Designing an antibody Fv against a phage protein

Target, a phage protein: MAYSYEVVRPFVDAEDNKPYEVGDIYPTDITDERITQLLHADNRYNKQYIKLVVDSKNTKAELIEIAHKHGIEVSENDTKADILDTLEG

Starting antibody: VH: QVQLVQSGAEVKKPGASVKVSCKASGYTSTDVDDHWVRQAPGQGLEWMGYIQNKPPIIEYNQKFKDRVTMTRDTSTSTVYMELSSLRSEDTAVYYCARYDTADPSFSYWGQGTLVTVSS VL: DVVMTQSPLSLPVTLGQPASISCRSSQSLLDSKGDTSLHWFQQRPGQSPRRLIYKVSNRSSGVPDRFSGSGSGTDFTLKISRVEAEDVGVYYCSQDLEVPVTFGGGTKVEIK

Predicted structure:
Amino acid sequence: MAYSYEVVRPFVDAEDNKPYEVGDIYPTDITDERITQLLHADNRYNKQYIKLVVDSKNTKAELIEIAHKHGIEVSENDTKADILDTLEG
Amino acid sequence: QVQLVQSGAEVKKPGASVKVSCKASGYTSTDVDDHWVRQAPGQGLEWMGYIQNKPPIIEYNQKFKDRVTMTRDTSTSTVYMELSSLRSEDTAVYYCARYDTADPSFSYWGQGTLVTVSS
Amino acid sequence: DVVMTQSPLSLPVTLGQPASISCRSSQSLLDSKGDTSLHWFQQRPGQSPRRLIYKVSNRSSGVPDRFSGSGSGTDFTLKISRVEAEDVGVYYCSQDLEVPVTFGGGTKVEIK
């Protein structure tokens, strides 16, 4: 199961004072709350800071697991290609 | 009564840096956003950046992103703004502002810090 | 950047009379939660700014009810129903929907 986060909006992480620029890789060892805040724009200004990056090297089952981890709805009846398109946004 | 008290006025040469402090007293809430806004003599307001509490991130006005650093010290209830590579056009009054995100009817501004950049 | 345009730039008023300040944004300020990210600030002579109105029409704590805000989309108005001497100063509209946060150019209210 392989995924990464790519920065889509510049910010400085106030927890460690690390700056992030568009295109940078953001760490994957973050809390579900942090995912909600940065990926799903559950923050004061409703801004998305990171996006999920996946590829076809994952199996369909792995893509479904990635979707569940990130609170993204997918169907077991969707094709692998459809799930990839959903996860890549 | 909440007050934001800023450090005193500074005179700097071009190319130097300045670090302005902003200490909150009488305030214990953690659900705040802290902003820095400057005002050049006779001019309007220019936003420099903020520190959000939720999420804990910092964003800068792109105009300043390579010259500005904002930090927060929760143990002393103090926020800082450092501006490097100063130019004469950076002469301004620098304000800190704190907005309560849990109860938006409350907001607070510091008294301002005059930074003068002259050769 | 979202451009905020205020009018008038200078507003001489008679004590006890109403005053009205217009603010226009270069794009809609409506957010995904249905709130409108338009705020009004007052700066009295020699003082720091203070926020009067947040999210179009909500008065900040301690702001008298002679101040009211209205508008939607891109067009907004601040009204003072009966101007008092303490209302002298510069008024700014501001948006924080998009970074950078931007302010209007200001409207100077004077007693005349």

The site is mostly loops, with some strand and helix. The antibody's CDR-H2 loop hydrogen-bonds to the backbone of target Val12 and Ala14, while heavy-chain Ile57 rests against target Phe11, Leu38 and Tyr49. Both chains meet the target loop carrying Arg44 and Tyr45.

Numbering is sequential along each chain, and residues without a chain label belong to the target. All structures and outcomes here are computed, so experiments might show something different. Each variant is made from, and compared with, the best design so far, called the template.

1. Light-chain Asp96Ser leaves predicted affinity about the same, so the template stays. This CDR-L3 position loses a salt bridge to Arg44 and packing against Tyr45, and now only grazes Lys47. The bridge may be dispensable, or a new hydrogen bond from heavy-chain Asp33 to Tyr45 may compensate.

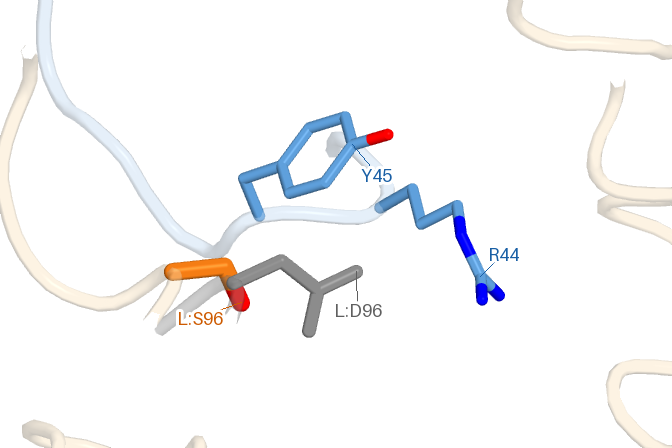
Light-chain Asp96Ser, with the old side chain gray, the new one orange, and target Arg44 and Tyr45 blue. These views use one predicted model apiece and draw its polar contacts as dashes; the text follows the consensus of the predictions, so the two can differ.

2. Heavy-chain Gln52Gly and Ile58Tyr give a poorer predicted binder. The original residues lie against Tyr45 and against Val12 and Ala14, respectively. Glycine removes a side chain and tyrosine adds bulk, but the variant cannot be placed reliably, so the cause is uncertain.

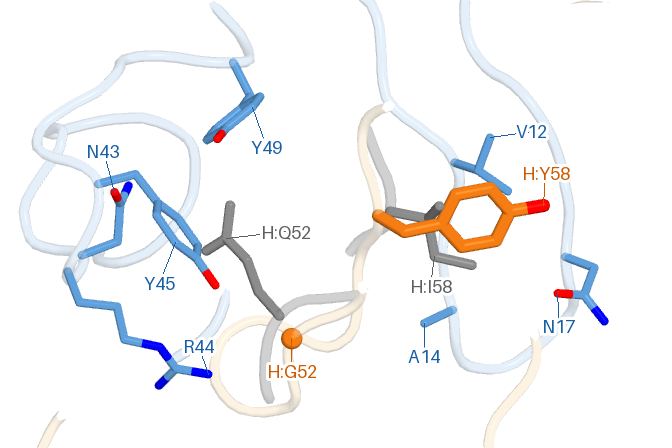
Heavy-chain Gln52Gly and Ile58Tyr, with target Val12, Ala14 and Tyr45.

3. Heavy-chain Tyr50Glu and Ile58Arg, with light-chain Asp31Asn and Asp96Tyr, are predicted to impair binding. Heavy-chain Glu50 gains a hydrogen bond to Tyr45, but heavy-chain Arg58 loses Ala14 and light-chain Tyr96 cannot form the Arg44 salt bridge. Putting charges where uncharged side chains packed may be costly.

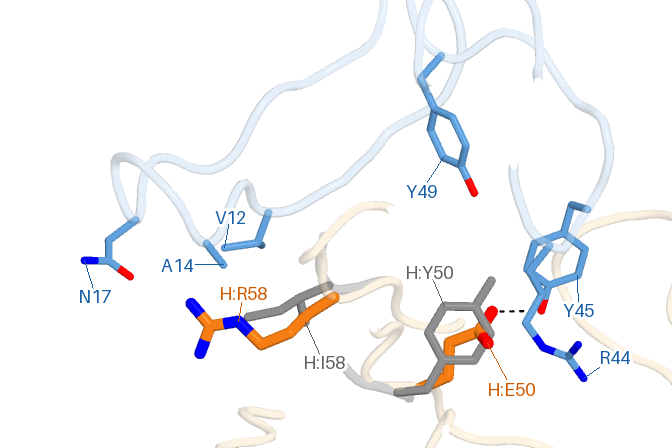
Heavy-chain Tyr50Glu and Ile58Arg, with target Val12, Ala14 and Tyr45.

4. With heavy-chain Glu59Gln and light-chain Leu97Phe, predicted affinity is essentially unchanged, and neither is kept. The glutamine exchanges contacts with Arg9 and Tyr49 for Phe11 and the Pro10 backbone. Light-chain Glu98 takes over the Arg9 salt bridge, perhaps offsetting the loss, and light-chain Phe97 retains its backbone hydrogen bond to Lys47.

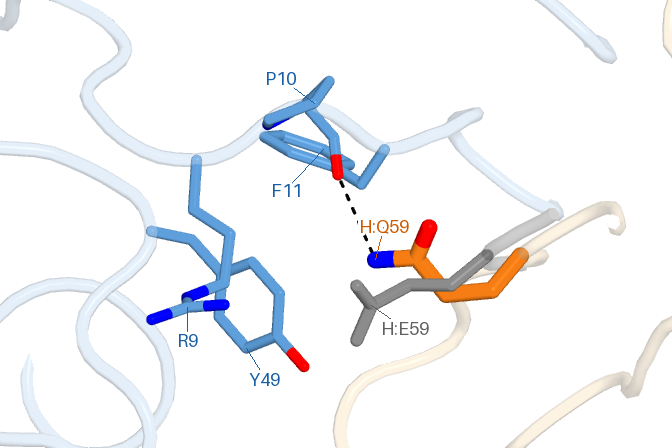
Heavy-chain Glu59Gln, with target Arg9, Pro10, Phe11 and Tyr49.

5. Heavy-chain Pro55Ser makes a far better predicted binder, which becomes the template. Proline rests against Gln37 and Asn43, whereas serine hydrogen-bonds through its backbone to the helix residues Arg34 and Gln37. Removing the ring frees a backbone NH and may let CDR-H2 settle against the helix, although heavy-chain Pro56 loses its hydrogen bond to Ala14.

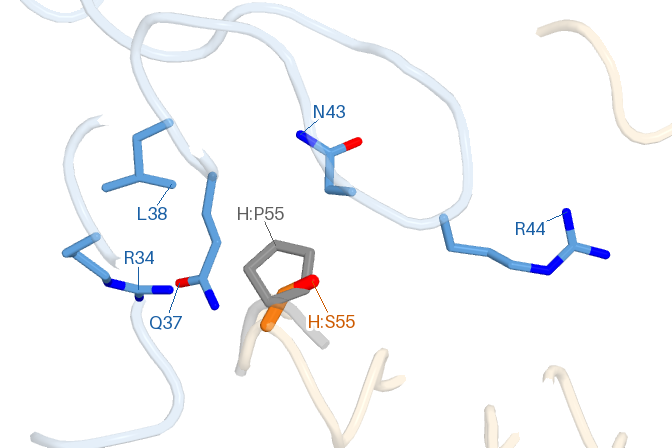
Heavy-chain Pro55Ser, with target Arg34, Gln37 and Asn43.

6. With heavy-chain Pro56Ala and Ile57Val, predicted affinity is higher, and both enter the template. Alanine restores the backbone hydrogen bond to Ala14 and keeps the one to Arg34. Valine holds Phe11 and Tyr49 but no longer reaches Leu38 or Asn43. A less constrained backbone may outweigh the lost packing, though the two effects cannot be separated.

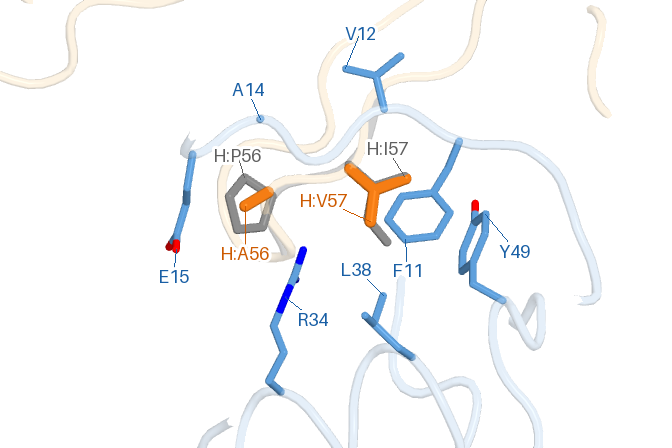
Heavy-chain Pro56Ala and Ile57Val, with target Phe11, Ala14, Arg34 and Tyr49.

7. Heavy-chain Gln52Leu lowers predicted affinity. Leucine lies against Arg44 and Tyr45 but cannot reproduce glutamine's hydrogen bond to the Arg44 backbone. Arg44 also loses a salt bridge with heavy-chain Asp31 and a hydrogen bond with heavy-chain Thr101, suggesting that in this template the added packing does not repay the lost polar contacts.

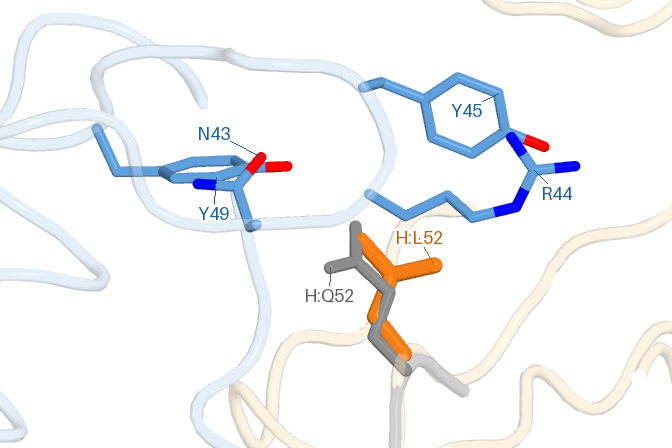
Heavy-chain Gln52Leu, with target Arg44 and Tyr45.

8. Heavy-chain Val32Trp and Ala56Tyr, with light-chain Asp96Ile and Glu98Gln, yield a much poorer predicted binder. Tryptophan finds no lasting contact, and tyrosine merely repeats alanine's. Isoleucine meets Tyr45, but glutamine gives up the Lys47 salt bridge. Unproductive bulk and lost charge pairing may both contribute.

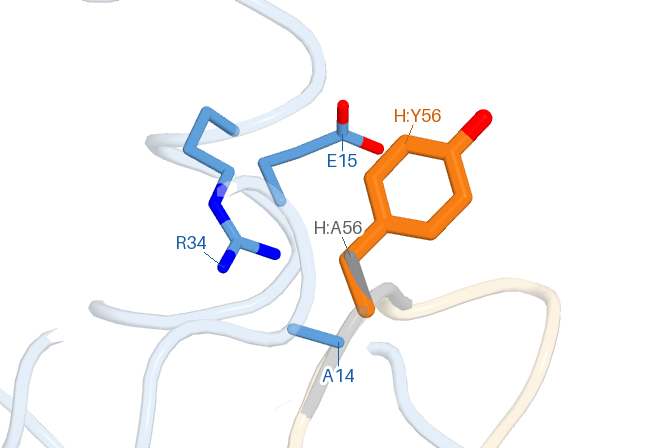
Heavy-chain Ala56Tyr, with target Ala14, Glu15 and Arg34.

9. Heavy-chain Ala56Glu is predicted to impair binding. The backbone hydrogen bonds to Ala14 and Arg34 survive, but the new carboxylate sits near Glu15, making repulsion a likely cause. Heavy-chain Ser55 also loses its packing against Gln37.

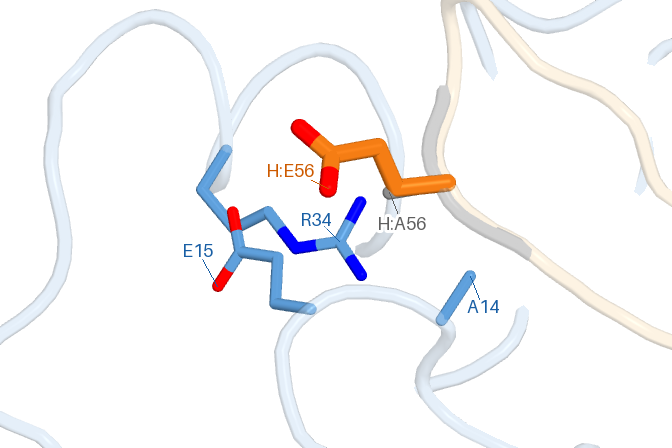
Heavy-chain Ala56Glu, with target Ala14, Glu15 and Arg34.

10. With heavy-chain Asp33Trp, predicted affinity is far lower. This CDR-H1 aspartate forms a salt bridge with Arg44, whereas tryptophan lies against Asn43 and Tyr45. Heavy-chain Asp31 and Gln52 lose bonds to Arg44 too. Light-chain Asp96 gains a bridge to it, apparently too little to replace the heavy-chain network.

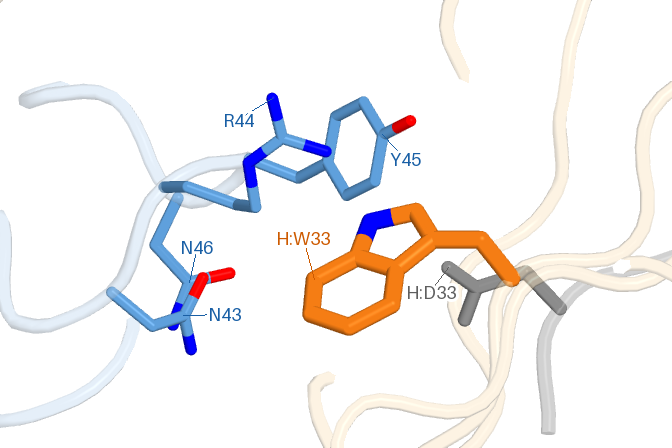
Heavy-chain Asp33Trp, with target Asn43, Arg44 and Tyr45.

11. Heavy-chain Ala56Pro with light-chain Asp35Asn is predicted to impair binding severely. Proline keeps alanine's contacts, but neighbouring heavy-chain Ser55 loses its hydrogen bond to Arg34. The light-chain position has no stable target contact before or after. Loop stiffening is a plausible cause, though an indirect light-chain effect remains possible.

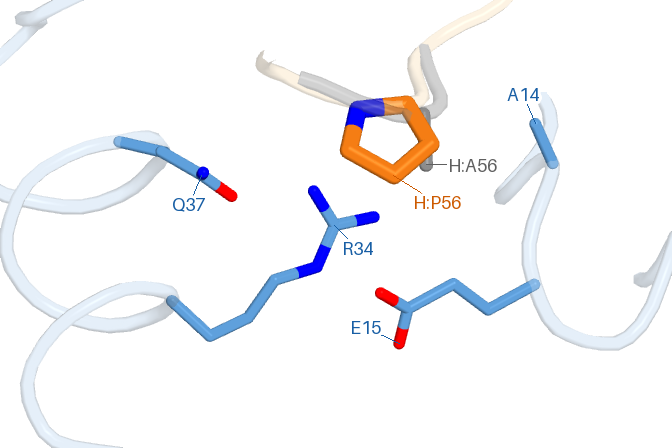
Heavy-chain Ala56Pro, with target Ala14, Glu15, Arg34 and Gln37.

12. Heavy-chain Gln52Arg and Ala56Ile produce a far poorer predicted binder. The arginine engages Tyr45 and Tyr49 instead of Arg44, and the isoleucine extends to Gln37. The antibody shifts on the target, and heavy-chain Asp31 and Asp33 lose their salt bridges to Arg44. Added positive charge and bulk may together dislodge it.

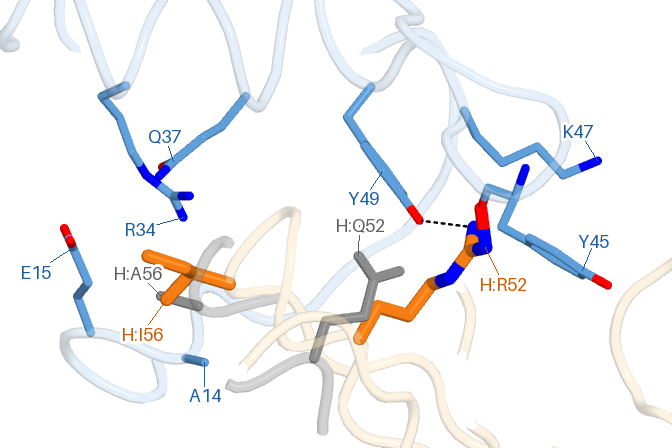
Heavy-chain Gln52Arg and Ala56Ile, with target Ala14, Gln37, Tyr45 and Tyr49.

13. Heavy-chain Asp31Thr, Lys54Leu, Ala56Ser and Ile58Leu sharply lower predicted affinity. The three CDR-H2 positions keep their contacts, while threonine loses aspartate's salt bridge and backbone hydrogen bond to Arg44. That is the most visible loss, but it is not tested alone.

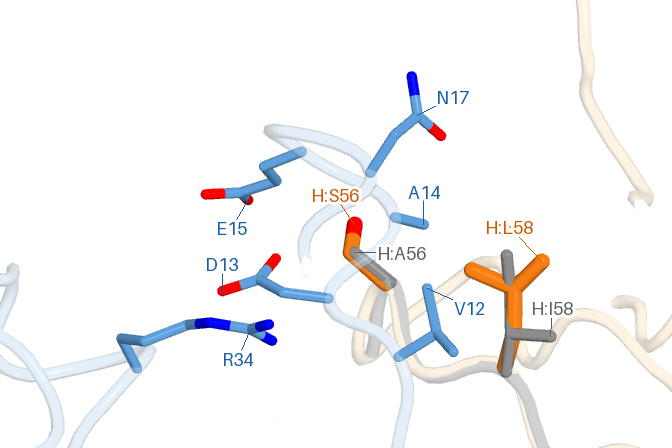
Heavy-chain Ala56Ser and Ile58Leu, with target Val12, Ala14, Glu15 and Arg34.

14. Heavy-chain Ser55Asn, Ile58Lys and Glu59Thr, with light-chain Asp96Asn, make a much poorer predicted binder. In the template, these heavy-chain positions hold the helix at Arg34, the strand at Val12, and Arg9 and Tyr49. Several anchors may be disturbed at once, but no dependable model of the complex shows which.

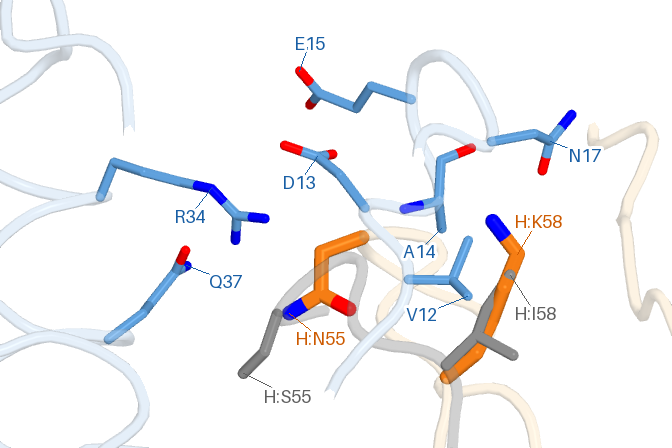
Heavy-chain Ser55Asn and Ile58Lys, overlaid on the template's pose, with target Val12, Ala14, Arg34 and Gln37.

15. With heavy-chain Ala56Ser and Val57Asn, predicted affinity is much lower. Serine gains a hydrogen bond to Glu15 but loses the backbone bond to Arg34. Asparagine bonds to Arg34 and keeps Phe11 but loses Tyr49. A polar amide probably suits this hydrophobic patch poorly, since burying it means stripping away water.

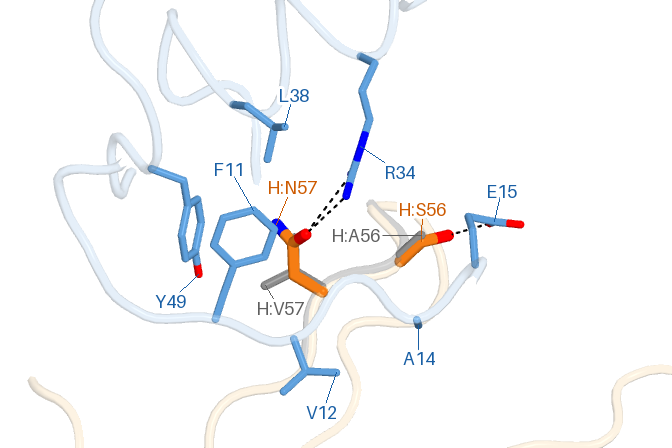
Heavy-chain Ala56Ser and Val57Asn, with target Phe11, Glu15, Arg34 and Tyr49.

16. Heavy-chain Gln52Leu, Val57Ile and Thr101Tyr, with light-chain Ser37Leu, are predicted to improve binding, and all are kept. Isoleucine regains Leu38 and Asn43, and the CDR-H3 tyrosine packs against Arg44 where threonine made a hydrogen bond. Both leucines reach Tyr45, which also gains a hydrogen bond with light-chain Asp96. Since heavy-chain Gln52Leu is unfavorable alone, its companions either outweigh it or create surroundings that suit it.

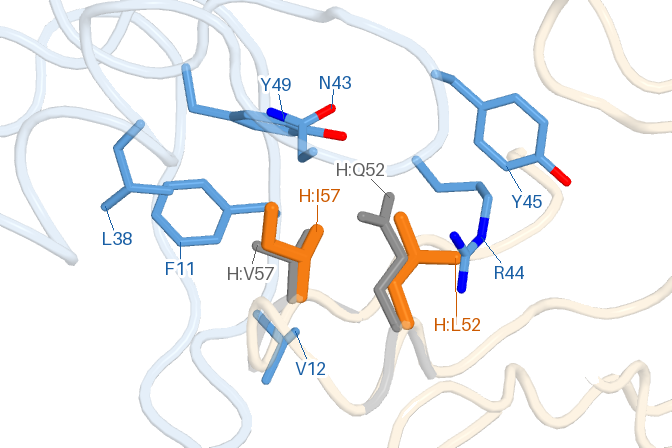
Heavy-chain Gln52Leu and Val57Ile, with target Phe11, Leu38, Arg44, Tyr45 and Tyr49.

Variant 16 is the best overall, a far better predicted binder than the start, with a confidently modelled interface. It carries heavy-chain Gln52Leu, Pro55Ser, Pro56Ala and Thr101Tyr, plus light-chain Ser37Leu. Heavy-chain position 57 is back to its original isoleucine.

Final antibody: VH: QVQLVQSGAEVKKPGASVKVSCKASGYTSTDVDDHWVRQAPGQGLEWMGYILNKSAIIEYNQKFKDRVTMTRDTSTSTVYMELSSLRSEDTAVYYCARYDYADPSFSYWGQGTLVTVSS VL: DVVMTQSPLSLPVTLGQPASISCRSSQSLLDSKGDTLLHWFQQRPGQSPRRLIYKVSNRSSGVPDRFSGSGSGTDFTLKISRVEAEDVGVYYCSQDLEVPVTFGGGTKVEIK

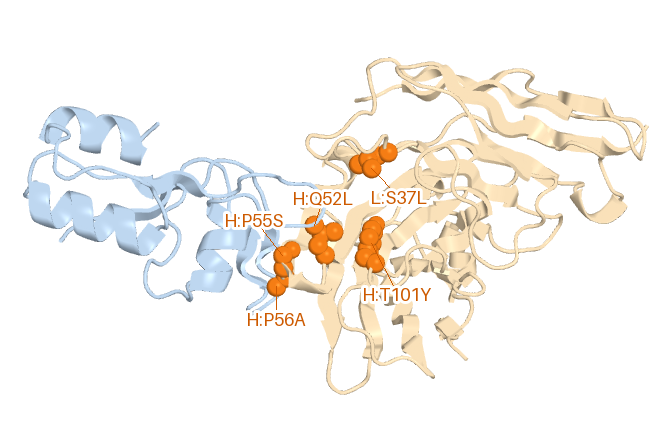
The final complex, with the target pale blue, the antibody pale orange, and side chains that differ from the start as orange spheres.

Against this target, the predictions favor a CDR-H2 loop whose backbone can hydrogen-bond to Val12, Ala14 and Arg34. Small residues suit heavy-chain positions 55 and 56, with serine at 55 the clearest single gain and alanine preferred at 56. Heavy-chain positions 57 and 58 favor branched hydrophobic side chains, the first facing Phe11 and Tyr49, the second Val12 and Ala14.

Around Arg44, the predictions favor acidic heavy-chain Asp31 and Asp33, while the salt bridge from light-chain Asp96 appears expendable. Packing around Arg44 and Tyr45 from heavy-chain Leu52 and Tyr101 and light-chain Leu37 is supported only in combination, alongside heavy-chain Ile57. Light-chain Glu98 supplies an acid for Lys47.

In the heavy chain, single mutations argue against proline at 55, glutamate at 56 and tryptophan at 33. Less directly, combined mutations argue against proline or bulk at 56, a polar residue at 57, and positive charge at 52 or 58.